# Side-chain changes in an antibody Fv modelled against a DUF5915 protein

The target, a DUF5915 domain-containing protein from Actinomycetes: MPHPFDVVRVVQNARREAGLDVSDRIALTIAVPEGISATIETHNAYIAHETLAKSIAVKDSLGDGYTGTVGDGHEIRVSVTKVD

The starting Fv, heavy and light chains: VH: DVQLQESGPSLVKPSQTLSLTCSVTGDSISRNFWSWIRKFPGNRLEYMGYVSSRGRTFYNPSLKSRISITRDTSKNQYYLDLNSVTTEDTATYYCANDNLDYWGQGTLVTVSA VL: DIVLTQSPATLSVTPGNSVSLSCRASQSVQSFLHWYQQKSHESPRLLIKFASTRVSGIPSRFSGSGSGTDFTLSINSVETEDFGMYFCQQSLSNNLTFGGGTKLEIK

Folding the sequences together gives this model.
């Protein structure tokens, strides 16, 4: 199972790619393989806190977004949207 | 595994532009963030900036007027240009990936008349 | 900028003894604090990511702890190969910063 820190790292890069300030809060959507969704559910509060996400939605796929790698080379895709 | 290697001149005159190349193998530079870091005499490390997967840049504010980081995705290379150098820019320059877990060998650049 | 202050600047130790290296941030970096080793003529080597997660291949005698502003790297039973420079680094902000380093040397 990938460590929740790997997910946080991917989201941090997605925030940077979107041009967000370090303090901006976001709506976070994560597309993951089925086995990885349990990590996100188990560590939801940690991921939300560390990424400043007001919400986290988990999906099977995303058409557009930032792709990153977690664990032993598993790809995930994330979309971040600044919220107020 | 990702491998990075710096190349460029080892000696640059004051007021000139320092130009370095980082050649990357084992990953596409269009997929990740790619960084430049330098280490001064006395073991002080300074993050210089990055170029993102979509070509956005971030520059250390202390260097912002002098630094440019660019890339050529067809060559899988990215570049550092540092304008108007002084002897205080003498350092070992490193390229590295987004997590800073893969670093190049480092290249010493001396700024001297 | 987020300033990372490492202490002590130099730490002399006899092999076999244990040591702790300190890194303090001028403001909270949450868990975005990482530790590197750099030996002479080598590139920095990532040891610990996100305060406490040991990178694959790093000996178990290395461990990290802390969050927010106070962080510690511990080396249990120091070996001769461990001597060199140690740096902390934060990745919370886009302007990544490093600590000034701790030199670990033989007593």
């Amino acid at each position: 199972m990938p460590h929740p820190f790997d997910v946080v790292r991917v989201v941090q890069n997605a925030r940077r790619e979107a041009g967000l300030d370090v303090s901006d809060r976001i709506a976070l959507t994560i597309a993951v393989p089925e086995g990885i969704s349990a990590t996100i559910e188990t560590h939801n509060a940690y991921i939300a806190h560390e990424t400043l996400a007001k919400s986290i939605a988990v999906k099977d796929s995303l058409g557009d977004g930032y792709t990153g790698t977690v664990g032993d080379g598993h790809e995930i895709r994330v979309s971040v949207t600044k919220v107020d | 595994d990702v491998q990075l290697q710096e190349s460029g001149p080892s000696l640059v005159k004051p007021s000139q532009t320092l130009s370095l190349t980082c050649s990357v193998t084992g990953d596409s530079i269009s997929r990740n963030f790619w960084s430049w870091i330098r280490k001064f005499p006395g073991n002080r490390l300074e993050y210089m900036g990055y170029v993102s997967s979509r070509g956005r840049t971030f520059y250390n504010p202390s260097l912002k007027s002098r630094i440019s980081i660019t890339r050529d995705t067809s060559k899988n290379q990215y570049y550092l240009d540092l304008n108007s150098v002084t002897t205080e820019d003498t350092a070992t320059y490193y390229c590295a990936n987004d997590n800073l877990d893969y670093w190049g060998q480092g290249t010493l650049v001396t700024v001297s008349a | 900028d987020i300033v990372l202050t490492q202490s002590p600047a130099t730490l002399s130790v006899t092999p076999g003894n244990s040591v702790s290296l300190s890194c303090r941030a001028s403001q909270s970096v949450q868990s975005f604090l990482h530790w590197y080793q750099q030996k002479s003529h080598e590139s920095p080597r990532l040891l610990i990511k996100f305060a406490s997660t040991r990178v694959s291949g790093i000996p178990s005698r290395f461990s990290g702890s802390g969050s927010g502003t106070d962080f510690t790297l511990s080396i249990n039973s120091v070996e001769t190969e461990d001597f060199g420079m140690y740096f902390c680094q934060q990745s919370l902000s886009n302007n990544l910063t490093f600590g000034g380093g701790t030199k670990l040397e033989i007593k």

The site is largely helical. On the target, nonpolar F5 and V8 lie among D6, R9, Q12, N13, R16 and E17, with Y46, H49 and E50 on a further helical stretch, V22 in a loop, and Y66 and E75 on strands. At the start, the heavy chain meets R9, N13 and E17, the light chain covers F5, V8 and E50, and both reach R16.

All structures and binding outcomes here come from computation, and none from experiment. Antibody residues are labelled heavy or light and numbered sequentially along each chain; unlabelled residues are the target's. Each round modifies the reference, the best design up to that point.

Round 1. Heavy R31->Y with light N94->H is predicted to be deleterious. Heavy R31 has no steady target contact, whereas light N94 hydrogen-bonds to R16. Histidine may suit that arginine less well, but the variant yields no reliable pose in which to check. The starting design remains the reference.

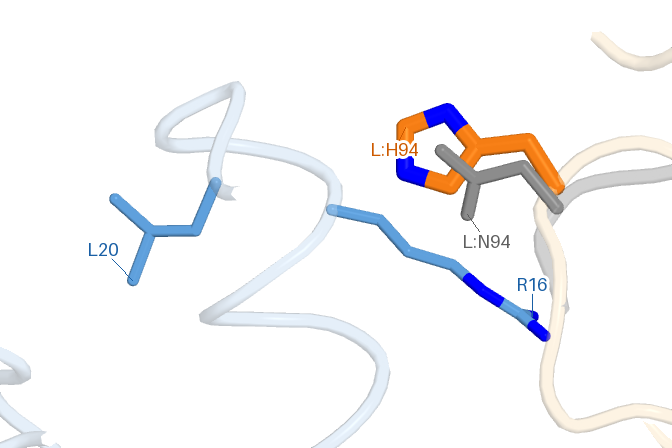
Light N94->H near R16 and L20, with the old side chain gray, the new one orange and target residues blue. These views use one predicted model apiece and draw its polar contacts as dashes; a bond that most other predictions lack is treated as absent in the text.

Round 2. With heavy R54->S and light L96->E, the Fv is predicted to bind more tightly. Heavy S54 keeps the backbone hydrogen bond to E17 and replaces the arginine's packing with further hydrogen bonding. Light L96 only grazes R16, but glutamate forms a salt bridge with it. The light S93 backbone also engages R16, and light K49 settles against F5. Either change could be responsible, and both enter the reference.

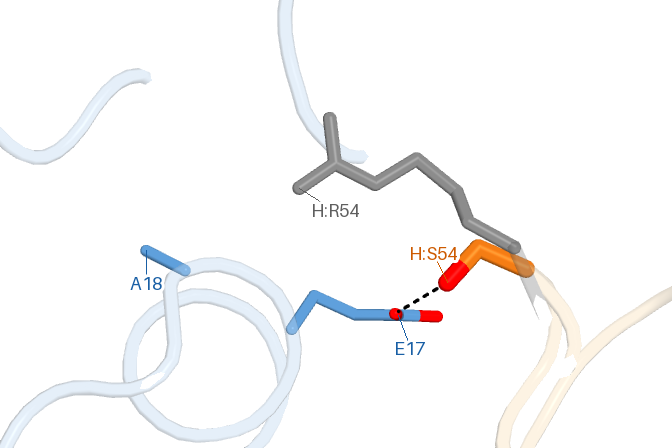
Heavy R54->S beside E17 and A18.

Round 3. Light T53->S is predicted to be beneficial. Threonine and serine both rest against F5, so the notable difference lies elsewhere: light K49, a framework residue, leaves F5 for a salt bridge with D6. Removing the methyl group may let the lysine reach a better partner. The serine is kept.

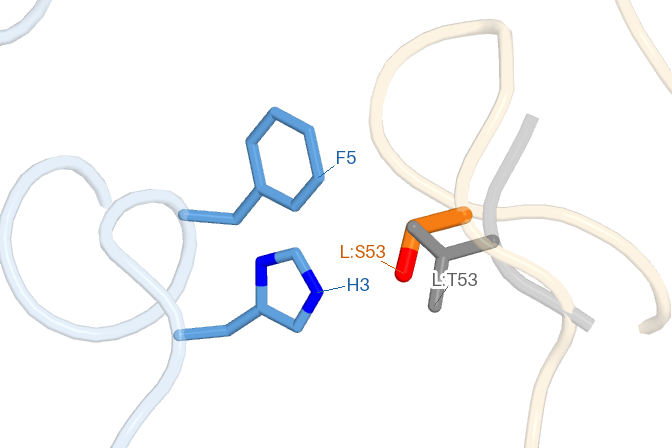
Light T53->S near H3 and F5.

Round 4. The prediction for heavy S54->R with heavy N99->E is neutral. The restored arginine again packs against E17 and retains the backbone bond. Heavy E99 lies against R9 without the asparagine's hydrogen bond, and brings its charge close to the like charge of D6. Small effects may cancel, or neither position may matter much. The reference stands.

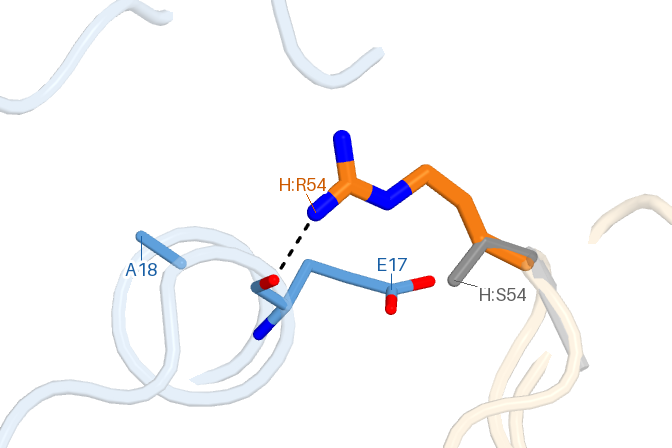
Heavy S54->R beside E17 and A18.

Round 5. Tighter binding is predicted for heavy T57->I, heavy D98->P and light N94->D together. Light D94 turns a hydrogen bond with R16 into a salt bridge, a plausible but unisolated source of the gain. Heavy position 57 has no steady contact either way, and the proline gives up a hydrogen bond to N13. Elsewhere, heavy R31 pairs with E75 and heavy L100 packs against R9, while contacts from heavy Y50 to R16, heavy N99 to R9 and light S91 to Q12 fade. All three changes are carried forward.

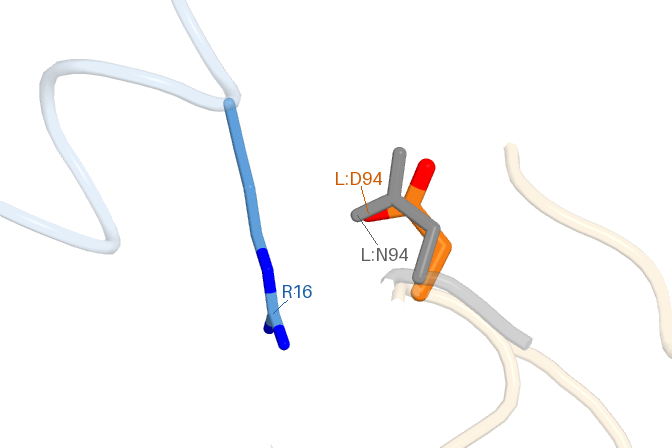
Light N94->D beside R16.

Round 6. Light Q30->S with light E96->N is predicted to be strongly deleterious. In the reference, light Q30 hydrogen-bonds to the backbone and side chain of E50, and light E96 pairs with R16. Serine probably lacks the reach, and asparagine lacks the charge, although the variant's placement is too uncertain to confirm either explanation. Neither is kept.

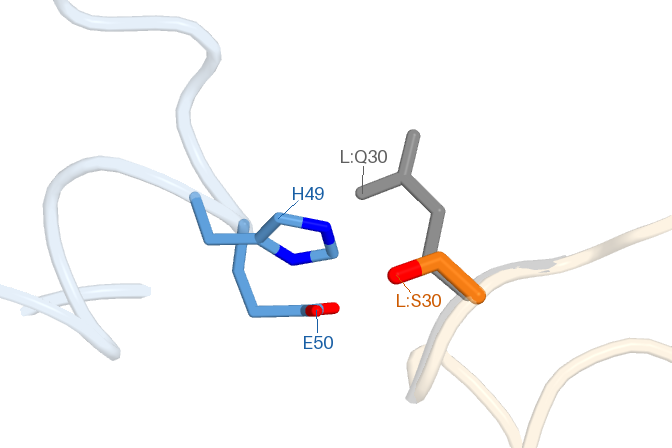
Light Q30->S near H49 and E50, laid onto the earlier design's pose.

Round 7. A variant carrying heavy S52->I, light Q30->H and light L92->F is predicted to bind far more weakly. Isoleucine cannot reproduce the serine's hydrogen bond to E17. The new rings may disturb the bonds from light Q30 to E50 and the fit of light L92, which lies against V22 and bonds to Q12 through its backbone. No dependable pose emerges, and the variant is dropped.

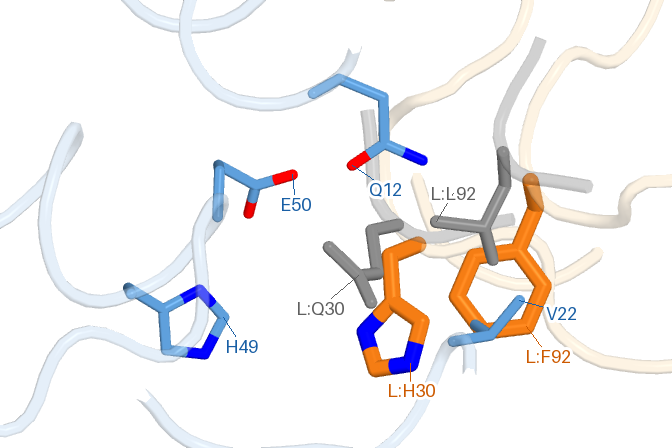
Light L92->F and light Q30->H near Q12, V22, H49 and E50, laid onto the earlier design's pose.

Round 8. Heavy S52->K alone is predicted to be highly deleterious. A lysine might seem a natural partner for E17, but serine already hydrogen-bonds to that carboxylate. The long chain probably does not fit where the small hydroxyl does, which would also account for isoleucine in round 7. The variant has no trustworthy pose, and serine stays.

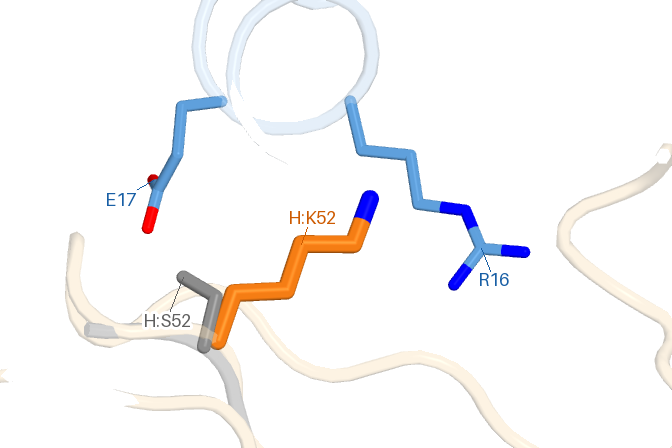
Heavy S52->K near R16 and E17, laid onto the earlier design's pose.

Round 9. Much weaker binding is predicted for light F50->K. The phenylalanine packs against F5, V8 and R9. Lysine would remove a broad nonpolar face and bring positive charge near R9, a likely reason for the loss, though its own position cannot be modelled with confidence. The ring is retained.

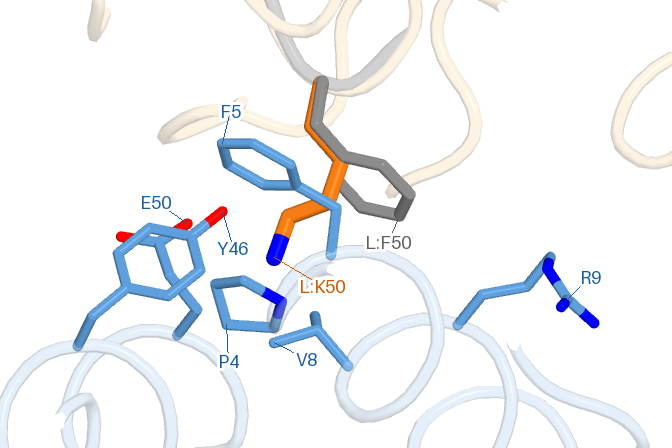
Light F50->K near F5, V8 and R9, laid onto the earlier design's pose.

Round 10. Light S93->E is predicted to be neutral. Both residues bond to R16 through the backbone. Glutamate adds packing against V22 but forms no salt bridge, so an acid placed near an arginine need not pair with it. The reference is unchanged.

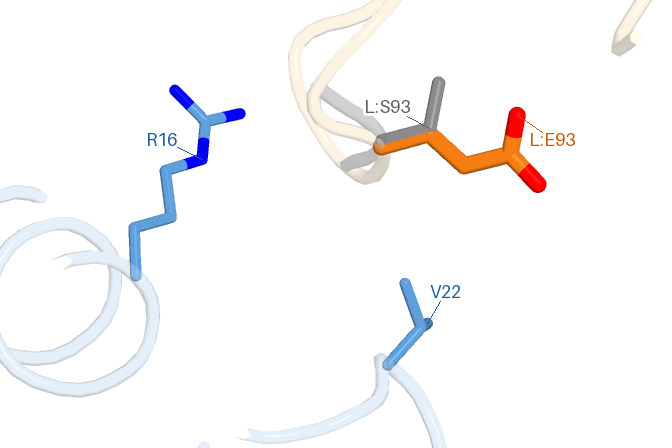
Light S93->E near R16 and V22.

Round 11. Combining heavy R31->Y, heavy S53->T and light K49->Y is predicted to weaken binding. Heavy T53 preserves the bonds to E17 and adds packing on Y66, and light S91 regains its bond to Q12. However, heavy Y31 loses the salt bridge to E75, and light Y49 trades the one to D6 for packing on F5. The lost charge pairs plausibly outweigh these additions. None of the changes is adopted.

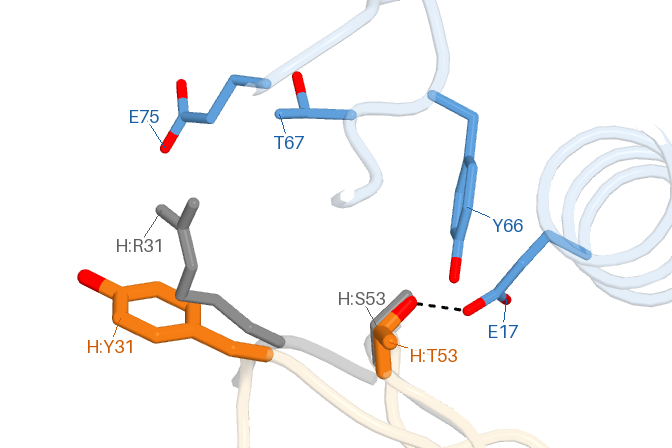
Heavy S53->T and heavy R31->Y near E17, Y66 and E75.

Round 12. The change heavy N32->D is predicted to be beneficial. Asparagine only brushes Y66, whereas aspartate forms a salt bridge with R9, and heavy N97 gains a hydrogen bond to the same arginine. The two side chains are nearly the same size, which points to charge as the cause. This design becomes the reference.

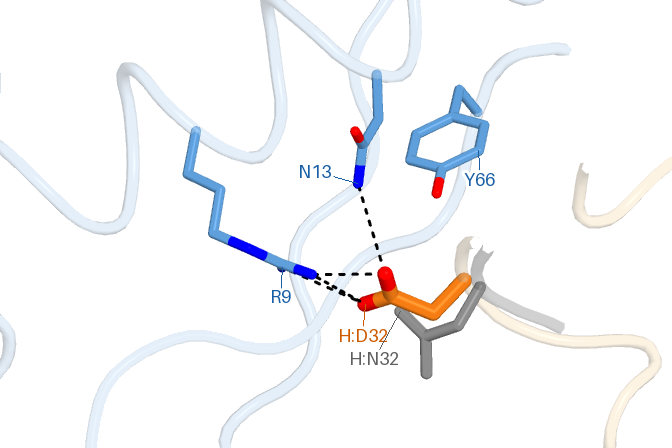
Heavy N32->D near R9, N13 and Y66.

Round 13. Light F50->K, repeated on the new reference, is again predicted to bind far more weakly. The packing against F5, V8 and R9 is forfeited, and no reliable pose results. The added salt bridge to R9 apparently cannot substitute for the ring, which stays.

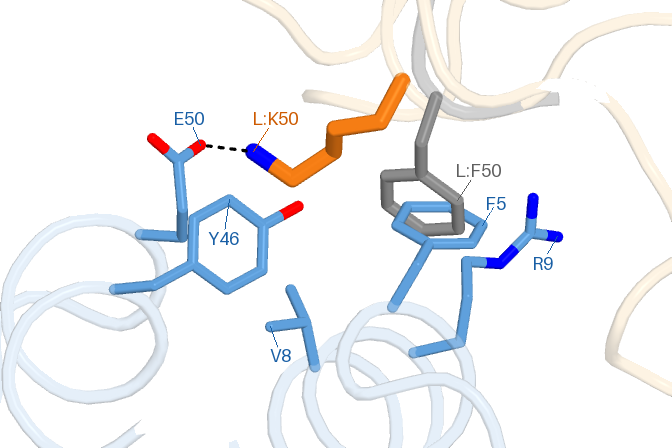
Light F50->K near F5, V8 and R9.

Round 14. Heavy Y50->D, heavy N99->Q and light S91->Q are together predicted to be strongly deleterious. Heavy D50 makes a salt bridge with R16 and heavy Q99 bonds to R9, where their predecessors scarcely touch. Yet light Q91 loses the backbone bond to R16, heavy R56 shifts its contacts around R16 and E17, and light Q30 loses its bond to the E50 side chain. The new contacts may come at the cost of the wider fit, but they leave the size of the loss unexplained. The variant is set aside.

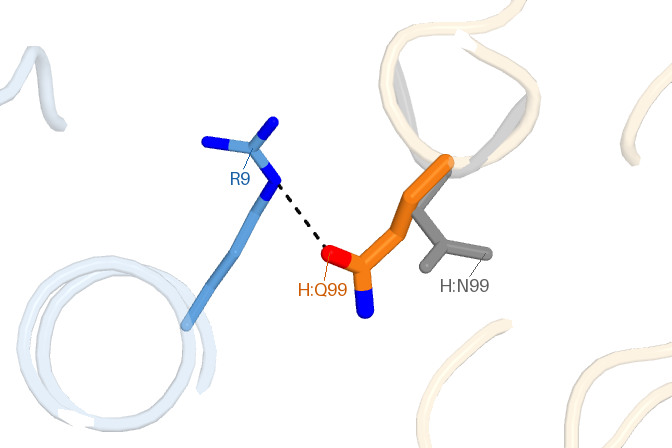
Heavy N99->Q beside R9.

Round 15. Heavy N97->R is predicted to bind more weakly. A neutral hydrogen-bonding partner of R9 gives way to a positive charge close to it. Repulsion is the likely cause, and a regained bond from light S91 to Q12 does not make up for it. Asparagine is retained.

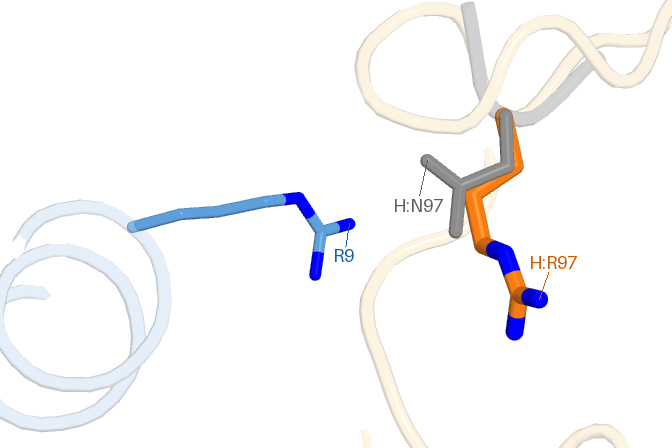
Heavy N97->R beside R9.

Round 16. For light S93->A, the predicted effect is neutral. The backbone bond to R16 survives removal of the hydroxyl. Together with round 10, this suggests that the main chain does the work here. The reference keeps its serine.

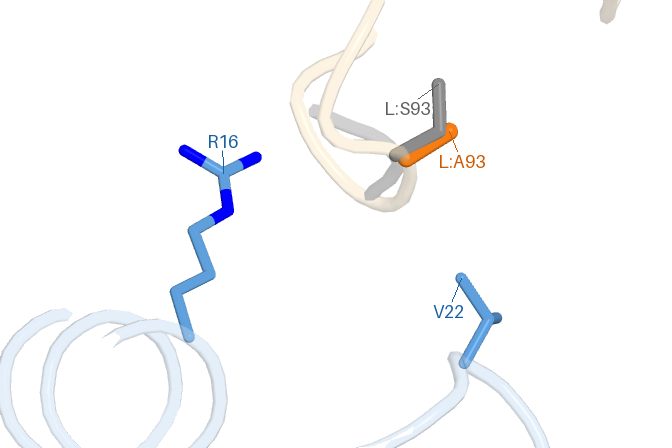
Light S93->A near R16 and V22.

Round 17. Heavy R56->K with light F32->N is predicted to weaken binding greatly. Heavy K56 still bonds to the R16 backbone but no longer packs on E17. Light N32 makes only glancing contact with V8, Q12 and E50, which the phenylalanine covers. Hydrogen bonds from light Q30 to the E50 side chain, light S31 to Y46 and light S91 to R16 also disappear, so the ring may support its neighbours. Both changes are discarded.

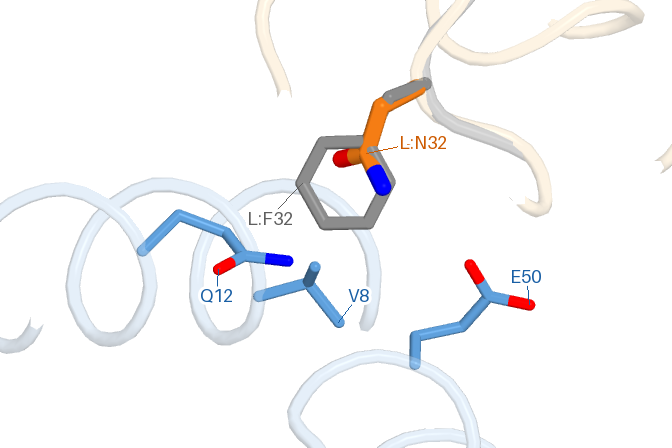
Light F32->N near V8, Q12 and E50.

Round 18. The pair light F32->I and light S91->V is predicted to be severely deleterious. Valine retains the backbone bond to R16, but isoleucine packs only against Q12. Bonds from heavy N97 to R9, light S31 to Y46 and light L92 to Q12 are lost, while light K49 gains contact with F5. Hydrophobicity alone seems not to replace the flat ring, although valine may share the blame. The reference stands.

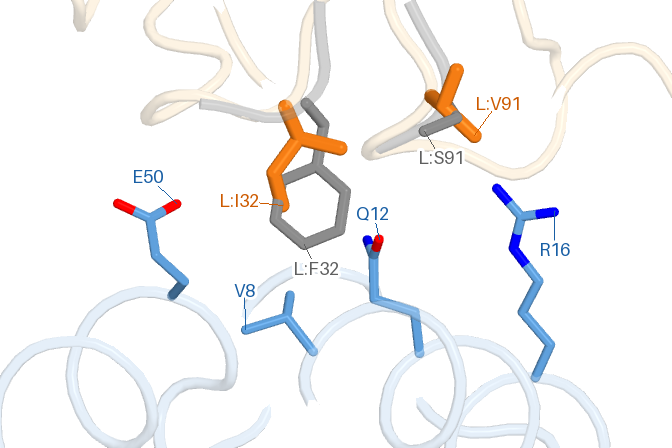
Light F32->I and light S91->V near V8, Q12, R16 and E50.

The best design overall comes from round 12 and is predicted to bind far more tightly than the start, with a confidently modelled interface. It carries heavy N32->D, R54->S, T57->I and D98->P, and light T53->S, N94->D and L96->E.

Its sequences: VH: DVQLQESGPSLVKPSQTLSLTCSVTGDSISRDFWSWIRKFPGNRLEYMGYVSSSGRIFYNPSLKSRISITRDTSKNQYYLDLNSVTTEDTATYYCANPNLDYWGQGTLVTVSA VL: DIVLTQSPATLSVTPGNSVSLSCRASQSVQSFLHWYQQKSHESPRLLIKFASSRVSGIPSRFSGSGSGTDFTLSINSVETEDFGMYFCQQSLSDNETFGGGTKLEIK

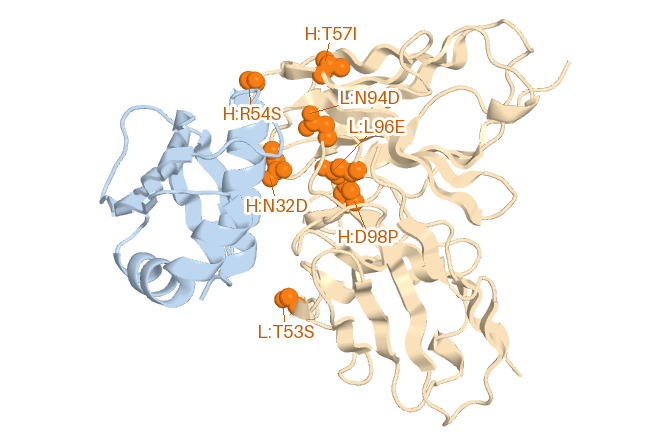
The final complex, with the target pale blue, the Fv pale orange and side chains that differ from the start as orange spheres.

Against this target, the predictions favor well-placed acids at the two arginines: heavy D32, supported by neutral heavy N97, for R9, and light D94 and E96 for R16, though those two are never tested singly. They favor a small hydroxyl at heavy 52, with heavy S53 and S54 also bonding to E17, and serine at light 53, which appears to let light K49 pair with D6. Aromatic packing comes from light F50 over F5, V8 and R9, light F32 over V8, Q12 and E50, and heavy F33, never varied, over N13, R16 and E17. Light Q30 and S31 supply polar groups for E50, while light 93 tolerates serine, alanine or glutamate. The predictions disfavor positive charge close to R9, bulk at heavy 52, loss of either of those light-chain rings, and new contacts gained at the expense of established ones.